# Fitting an antibody to a helical DNA-binding protein

The target is a DNA-binding protein, or possibly one domain of it, and the site mixes two kinds of chemistry. Oily side chains, which favor burial, lie beside charged groups and loop backbone, which need water or polar partners. A binder has to accommodate both.

Target sequence: MIKIFREHKGIRQEDLASRLGITQPYLSKLENNSIYGINVNVDLIESLAMELNICPIAVFLYFLNVKISCPFYLKKTE

Starting antibody Fv: VH: EVQLVESGGGLVQPGGSLRLSCAASGYSIDDYFMHWVRQAPGKGLEWIGGIHPYFGNLIFSPKFKGRFTISADTSKNTAYLQMNSLRAEDTAVYYCAREENGGYFDYWGQGTLVTVSS VL: DIQMTQSPSSLSASVGDRVTITCRASSSDDELYVHWYQQKPGKAPKLLIYSDDKLQSGVPSRFSGSRSGTDFTLTISSLQPEDFATYYCQQSFGPTTFGQGTKVEIK

The two are predicted to dock like this:
Amino acid sequence: MIKIFREHKGIRQEDLASRLGITQPYLSKLENNSIYGINVNVDLIESLAMELNICPIAVFLYFLNVKISCPFYLKKTE
Amino acid sequence: EVQLVESGGGLVQPGGSLRLSCAASGYSIDDYFMHWVRQAPGKGLEWIGGIHPYFGNLIFSPKFKGRFTISADTSKNTAYLQMNSLRAEDTAVYYCAREENGGYFDYWGQGTLVTVSS
Amino acid sequence: DIQMTQSPSSLSASVGDRVTITCRASSSDDELYVHWYQQKPGKAPKLLIYSDDKLQSGVPSRFSGSRSGTDFTLTISSLQPEDFATYYCQQSFGPTTFGQGTKVEIK
């Protein structure tokens, strides 16, 4: 999920890790695995959402392994 | 079993608007980016933009500045391309395509022809 | 934004020939991957090769891909009658871009 959004923005993995204040191996783990069982704080969720320009609620729900539509995505099309 | 079917193409006058649909079956559109790609007669492929329906994120080619918008209706498993202020150069076959992890388009619809003619 | 320059724009070949088509990326990047599509007249493109060199399911093994620096190559080892088509390369690091296409015709 996160990897596809990063790639579409043309942001290298090492650069995103630097912007987030985390290590590249940690970001790689987030991108390539289920985030289930990985400690993720609210600050990281906010930073990810901001850097990738995606709905922060959708990022939060992704980390909870809950699959429901983000309530804000329809508002973006207006 | 994955299938994408475009519809809504046709003849439209310059300055007009048209809404294309891409109905998906065999998977949930919530799980993948859906893209629109067009091909003018005798020309190459041109990427328009895409949407991830679950996250609501839109991405667009820099060329398509706000004349086109992309949306999705998860309850109908369908993505849409709204085209406004159409011009003759927008005459093309319009395809929808599913992006698989890794950035490639593994399934395509058959395409729908849009003709913009005075 | 990364541009893909595809060559040649067209070629003529006989059944059984080895055919090579090249795409060059406007810049190099570790995260740049190239995918290849076949398109026959009146049909949608069909994925052949993804991530430079991985063969899509159901695609004949005579198709292969490779990369060297910013040059990406699609090879058809022994051209068959059904392979006469137009081929496109594509990448999606940043805005998605396609090469201009290569038409493979019967000599």

Numbering is sequential along each chain. All structures and changes in binding described here are computed, with nothing measured. Each round makes replacements in the parent, the top-ranked design up to that point.

## CDR-L3 and the heavy-chain loops

Round 1 tries light-chain G94R. The glycine makes a backbone-to-backbone hydrogen bond with target E7. The predicted effect on affinity is strongly detrimental, and the variant cannot be placed reliably on the target. With the two backbones so close, there may be no room for arginine.

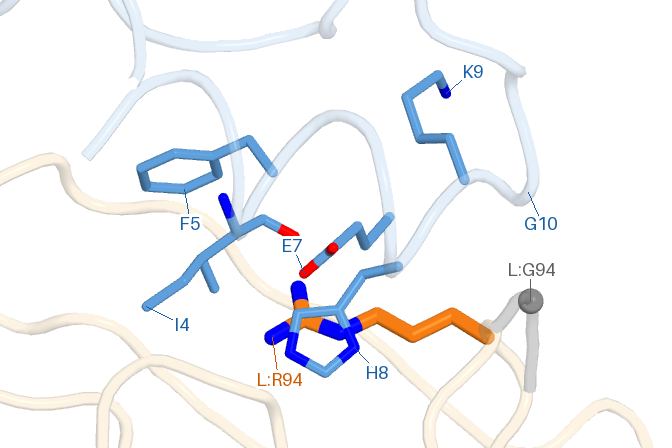
Light-chain G94R overlaid on the parent's pose near target E7, H8 and G10, with the old side chain gray, the new one orange and target residues blue. Here and below, any dashes link polar atoms that lie close in one sampled model; only those that persist from model to model count as bonds in the text.

Round 2 combines heavy-chain D30N, D31N and Y54K with light-chain G94L. The aspartates graze target S69 and K67, respectively. Y54 lies against target K67, I68 and S69 and hydrogen-bonds to the backbone of V66, I68 and C70, while G94 has its bond to E7. Against the target, this variant is predicted to perform worse than the parent. Its pose is uncertain, and either the lost ring or crowding at light-chain 94 could contribute.

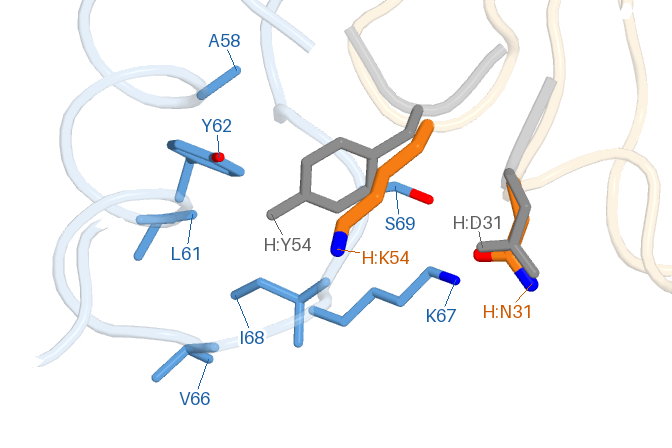
Heavy-chain Y54K and D31N overlaid on the parent's pose near target V66, K67, I68 and S69.

Round 3 makes heavy-chain Y54A, F55M, E99Y and N101F. Beside Y54 and its target loop, F55 touches target M1, F5, A58 and Y62. E99 hydrogen-bonds to target H8, and N101 brushes I4. Introduce these and you get a steep decline in predicted binding. No dependable pose emerges. Removing neighboring rings plausibly costs buried surface, though no single replacement can be blamed.

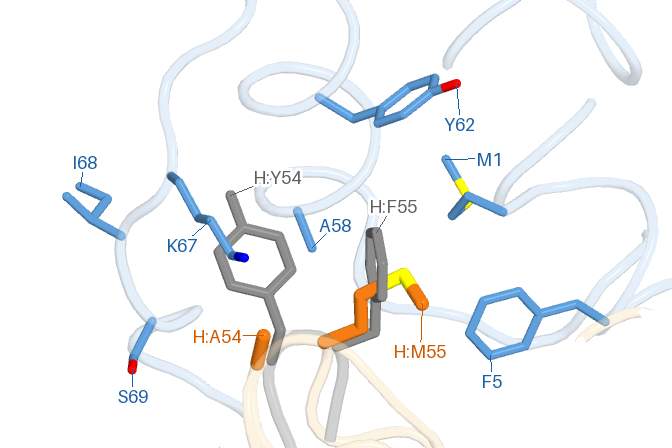
Heavy-chain F55M and Y54A overlaid on the parent's pose near target F5, A58, Y62 and I68.

## The tip of CDR-H2 and the turn of CDR-L3

Round 4 pairs heavy-chain Y54F and L58I. Y54 has its hydrogen bonds to the target loop, whereas L58 has no consistent partner. I'd call the pair a winner for predicted binding, and it becomes the parent.

F54 gives up those hydrogen bonds and settles against target A58, K67 and I68. Heavy-chain F55 gains contact with target I54 and V59, plus a backbone bond with C55. Dropping the hydroxyl may let the loop sit better on the oily surface. I58 also stays clear of the target, but its share of the gain is untested.

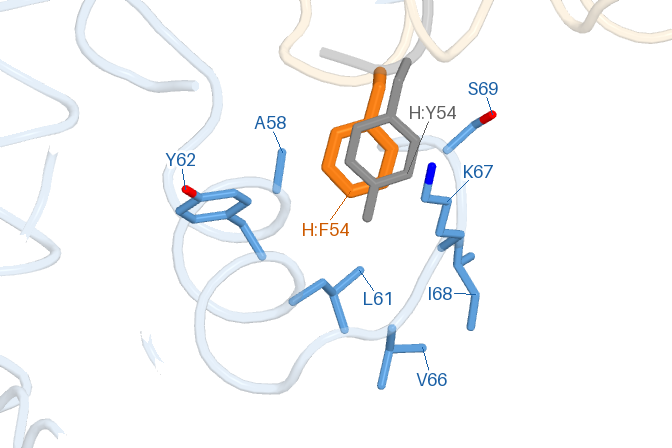
Heavy-chain Y54F beside target A58, V66, K67 and I68.

Round 5 tries light-chain S92P, where the serine only skims target E7 and H8. With this replacement, the binder likely ranks far below the parent. The model finds no convincing pose. Such light contacts don't explain the loss, but proline restricts the backbone and may distort the loop that carries F93 and G94.

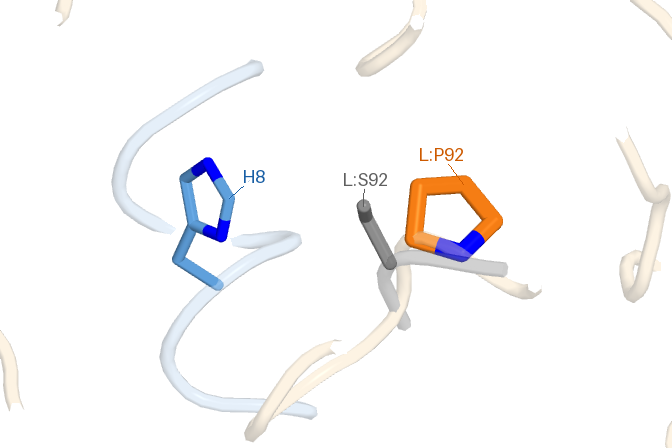
Light-chain S92P overlaid on the parent's pose near target H8.

Round 6 makes heavy-chain F54P and F55N. F54 rests on target A58, K67 and I68, and F55 reaches the patch around F5, I54, V59 and Y62. Carrying both replacements, the binder forms a much weaker predicted interaction than the parent. Its placement is unresolved. Proline and a small amide are probably poor substitutes for broad nonpolar rings.

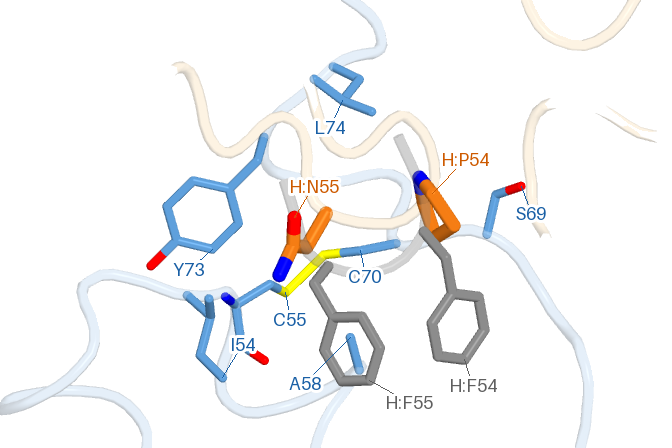
Heavy-chain F55N and F54P overlaid on the parent's pose near target I54, C55, A58 and C70.

## Around the target's first helix and hydrophobic patch

Round 7 combines heavy-chain I51M, at a position with no regular target contact, and light-chain G94T, at the backbone bond to target E7. The expected effect on affinity is severely detrimental, and no pose can be trusted. I51M may contribute, but arginine, leucine and threonine at light-chain 94 all appear in losing variants, which suggests a need for glycine's small size or flexibility.

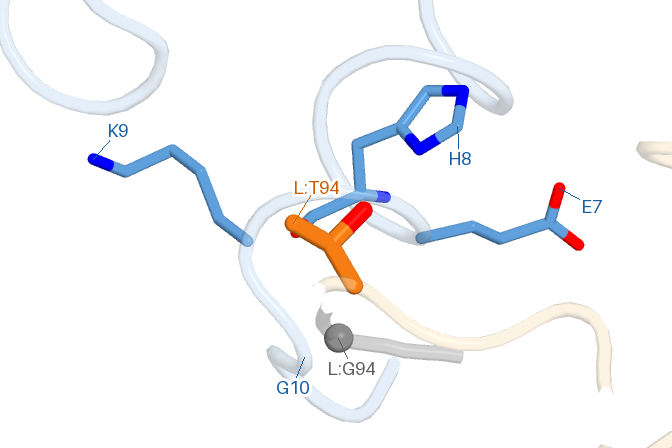
Light-chain G94T overlaid on the parent's pose near target E7, H8, K9 and G10.

Round 8 tries heavy-chain F33R. The ring lies across target I4, F5 and H8. The variant is predicted to perform far worse than the parent, and its position on the target is unclear. Arginine would presumably bring a poorly compensated charge onto a largely nonpolar helix face.

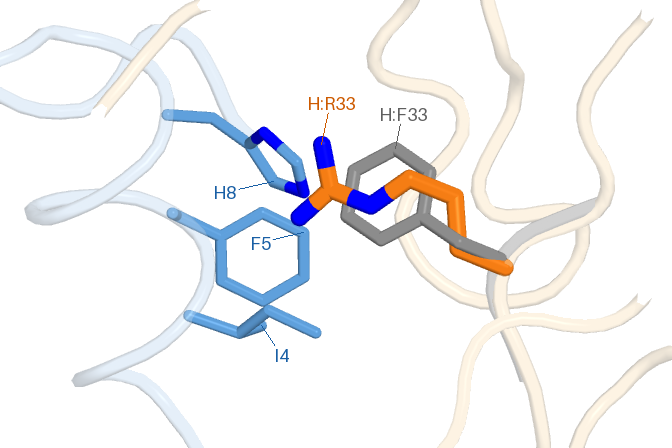
Heavy-chain F33R overlaid on the parent's pose near target I4, F5 and H8.

Round 9 pairs heavy-chain F54S with light-chain P95Y. F54 covers target A58, K67 and I68, while P95 just reaches H8. Introduce the pair and predicted binding falls sharply. The complex is not modelled with confidence. Serine may leave a gap, and losing proline may reshape CDR-L3.

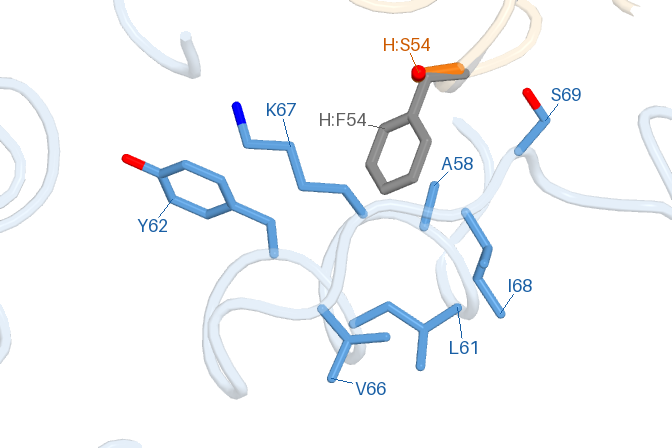
Heavy-chain F54S beside target A58, L61, K67 and I68.

Round 10 makes heavy-chain D31E, F55T and N101S with light-chain D29S. D31 now forms a salt bridge with target K67, and D29 has one with R12. F55 occupies the hydrophobic patch, and N101 grazes target M1. I'd call this set a heavy loser for predicted binding. No reliable pose remains. Shrinking F55 and removing the charge of D29 are both plausible causes.

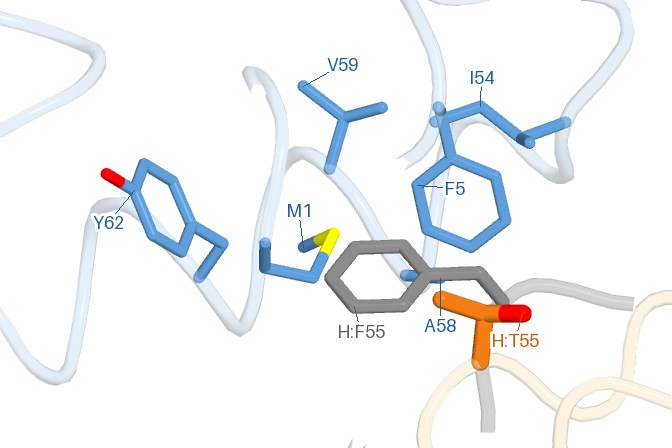
Heavy-chain F55T beside target F5, I54, V59 and Y62.

## The flanks of CDR-H2 and the light-chain edge

Round 11 tries heavy-chain G56M. The glycine makes only glancing contact with target Y73. With this replacement, the binder likely ranks above the parent, so M56 is carried forward. The methionine lies against target C55, and heavy-chain F54 picks up L61. A flexible, nonpolar side chain seems to fill available space and extend the hydrophobic contact.

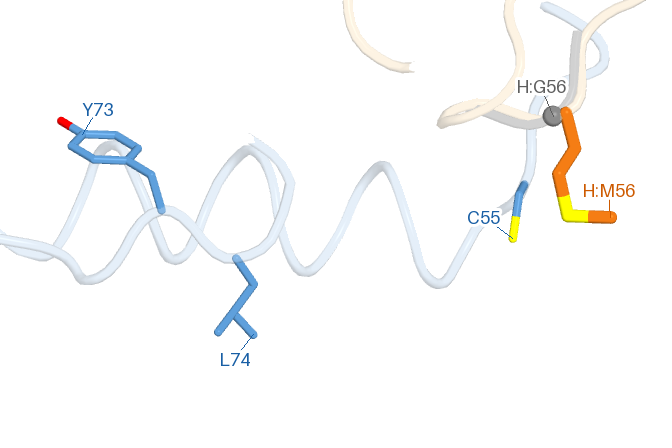
Heavy-chain G56M beside target C55, Y73 and L74.

Round 12 combines heavy-chain H35D and N101L with light-chain E31H and F93E. H35 and N101 brush target H8 and M1, respectively. E31 forms a salt bridge with target R6 and bonds to the backbone of Q13, though it sits near the like-charged E7. F93 spreads over target E7, G10, I11 and R12.

Carrying these replacements, the binder is expected to interact far more weakly than the parent. Its pose is undetermined. Any relief of repulsion at light-chain 31 may be outweighed by losing the salt bridge and swapping a ring for another acid near E7.

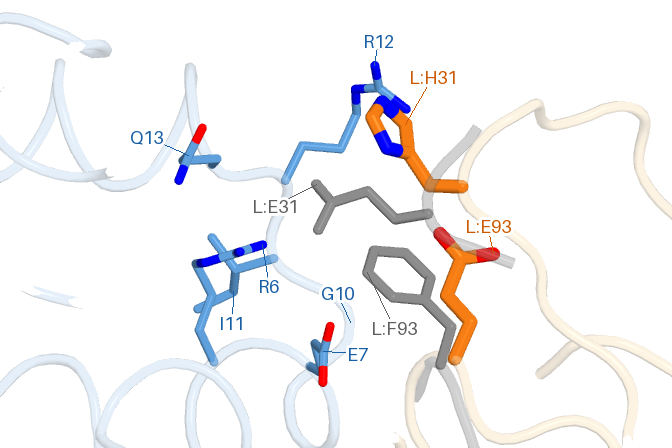
Light-chain E31H and F93E overlaid on the parent's pose near target R6, E7, I11 and R12.

Round 13 tries heavy-chain N57D. The asparagine touches target F5 and I54 and hydrogen-bonds to the backbone of N53. Essentially no effect on affinity is expected, and the parent stays. Aspartate keeps the contacts with F5 and I54 but exchanges the hydrogen bond for a salt bridge with target K9, apparently an even trade.

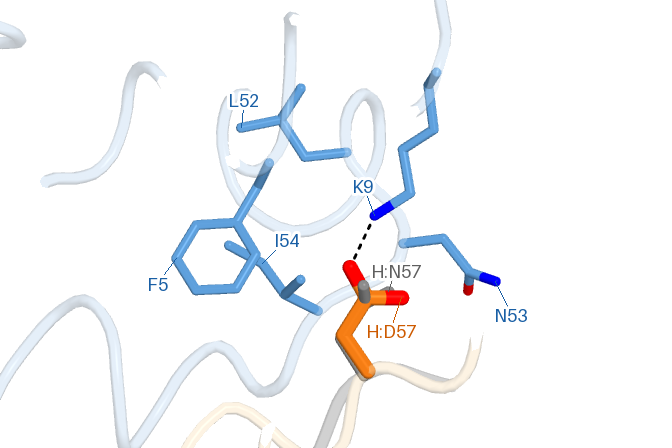
Heavy-chain N57D beside target F5, K9, N53 and I54.

## CDR-H3 and CDR-L1

Round 14 makes heavy-chain E100D, G102I and G103R with light-chain Y33K. E100 skims target I4, and the others have no persistent target contact. The variant is predicted to perform better than the parent and replaces it.

R103 lies along target I4, E7 and H8, hydrogen-bonding to H8 and the backbone of E7. D100 still skims I4, while I102 and K33 stay off the target. Heavy-chain F54 regains a contact with target K67. Meanwhile, heavy-chain F55 and E99 lose nonpolar contact with target I2 and H8, respectively, and light-chain D30 loses its salt bridge with R12. Arginine's reach and hydrogen-bond donors make it the likeliest contributor, though it is never tested alone.

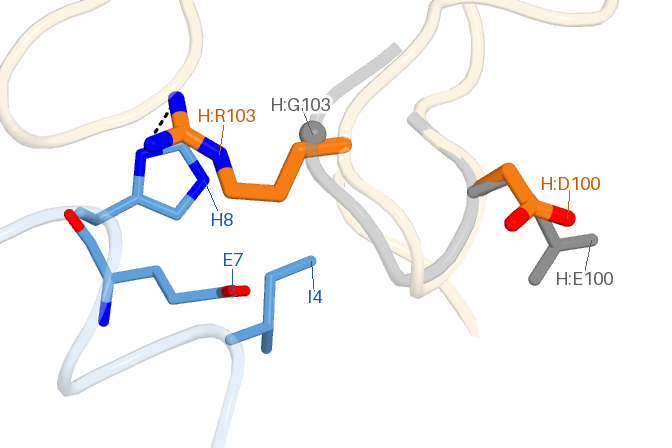
Heavy-chain G103R and E100D near target I4, E7 and H8, with the previous binder overlaid on the new pose.

Round 15 tries light-chain D30Y, where the aspartate now only grazes target R12. Introduce it and you get a decline in predicted binding, so the parent stands. Tyrosine merely brushes target R12 and Q24, and heavy-chain F54 loses K67. The ring finds little to cover, and the acid may have helped attract R12 even without a salt bridge.

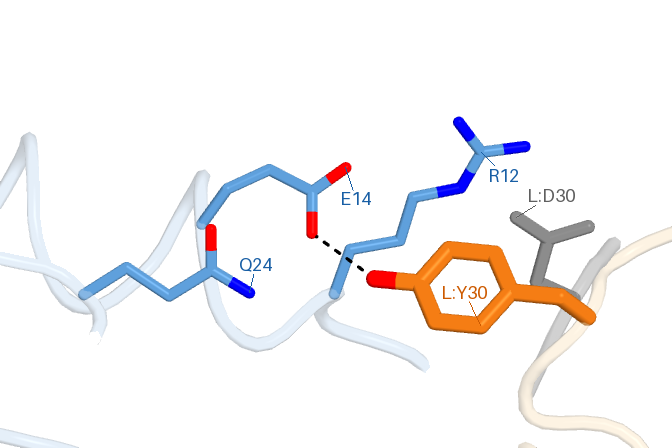
Light-chain D30Y beside target R12, E14 and Q24.

## What this target wants

The best design comes from round 14. It carries heavy-chain Y54F, G56M, L58I, E100D, G102I and G103R with light-chain Y33K. It is predicted to bind far better than the starting antibody, with moderate confidence in the modelled interface.

Final sequence: VH: EVQLVESGGGLVQPGGSLRLSCAASGYSIDDYFMHWVRQAPGKGLEWIGGIHPFFMNIIFSPKFKGRFTISADTSKNTAYLQMNSLRAEDTAVYYCAREDNIRYFDYWGQGTLVTVSS VL: DIQMTQSPSSLSASVGDRVTITCRASSSDDELKVHWYQQKPGKAPKLLIYSDDKLQSGVPSRFSGSRSGTDFTLTISSLQPEDFATYYCQQSFGPTTFGQGTKVEIK

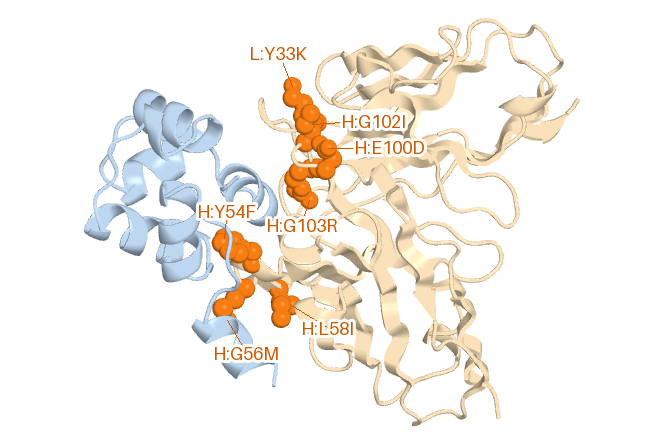
The whole final complex, with the target pale blue, the binder pale orange and side chains that differ from the start as orange spheres.

The predictions favor a nonpolar heavy-chain core. F33 covers target I4, F5 and H8, while F54 and F55 span the surface around A58, L61, Y62 and I68. Methionine suits heavy-chain 56, where it reaches target C55, C70, F72 and Y73 in the final model.

Around that core, they favor well-placed polar groups. Heavy-chain E99 and R103 engage target H8, and heavy-chain 57 accepts asparagine or aspartate. Acids at heavy-chain 31 and light-chain 29 and 31 meet target K67, R12 and R6, respectively. Light-chain F93 covers the turn after the first helix, with G94 bonding to the backbone of E7.

The predictions argue against a side chain at light-chain 94, proline at light-chain 92, tyrosine at light-chain 30 and arginine at heavy-chain 33. Losing the rings at heavy-chain 54 and 55 also looks costly, although that evidence comes only from combined replacements.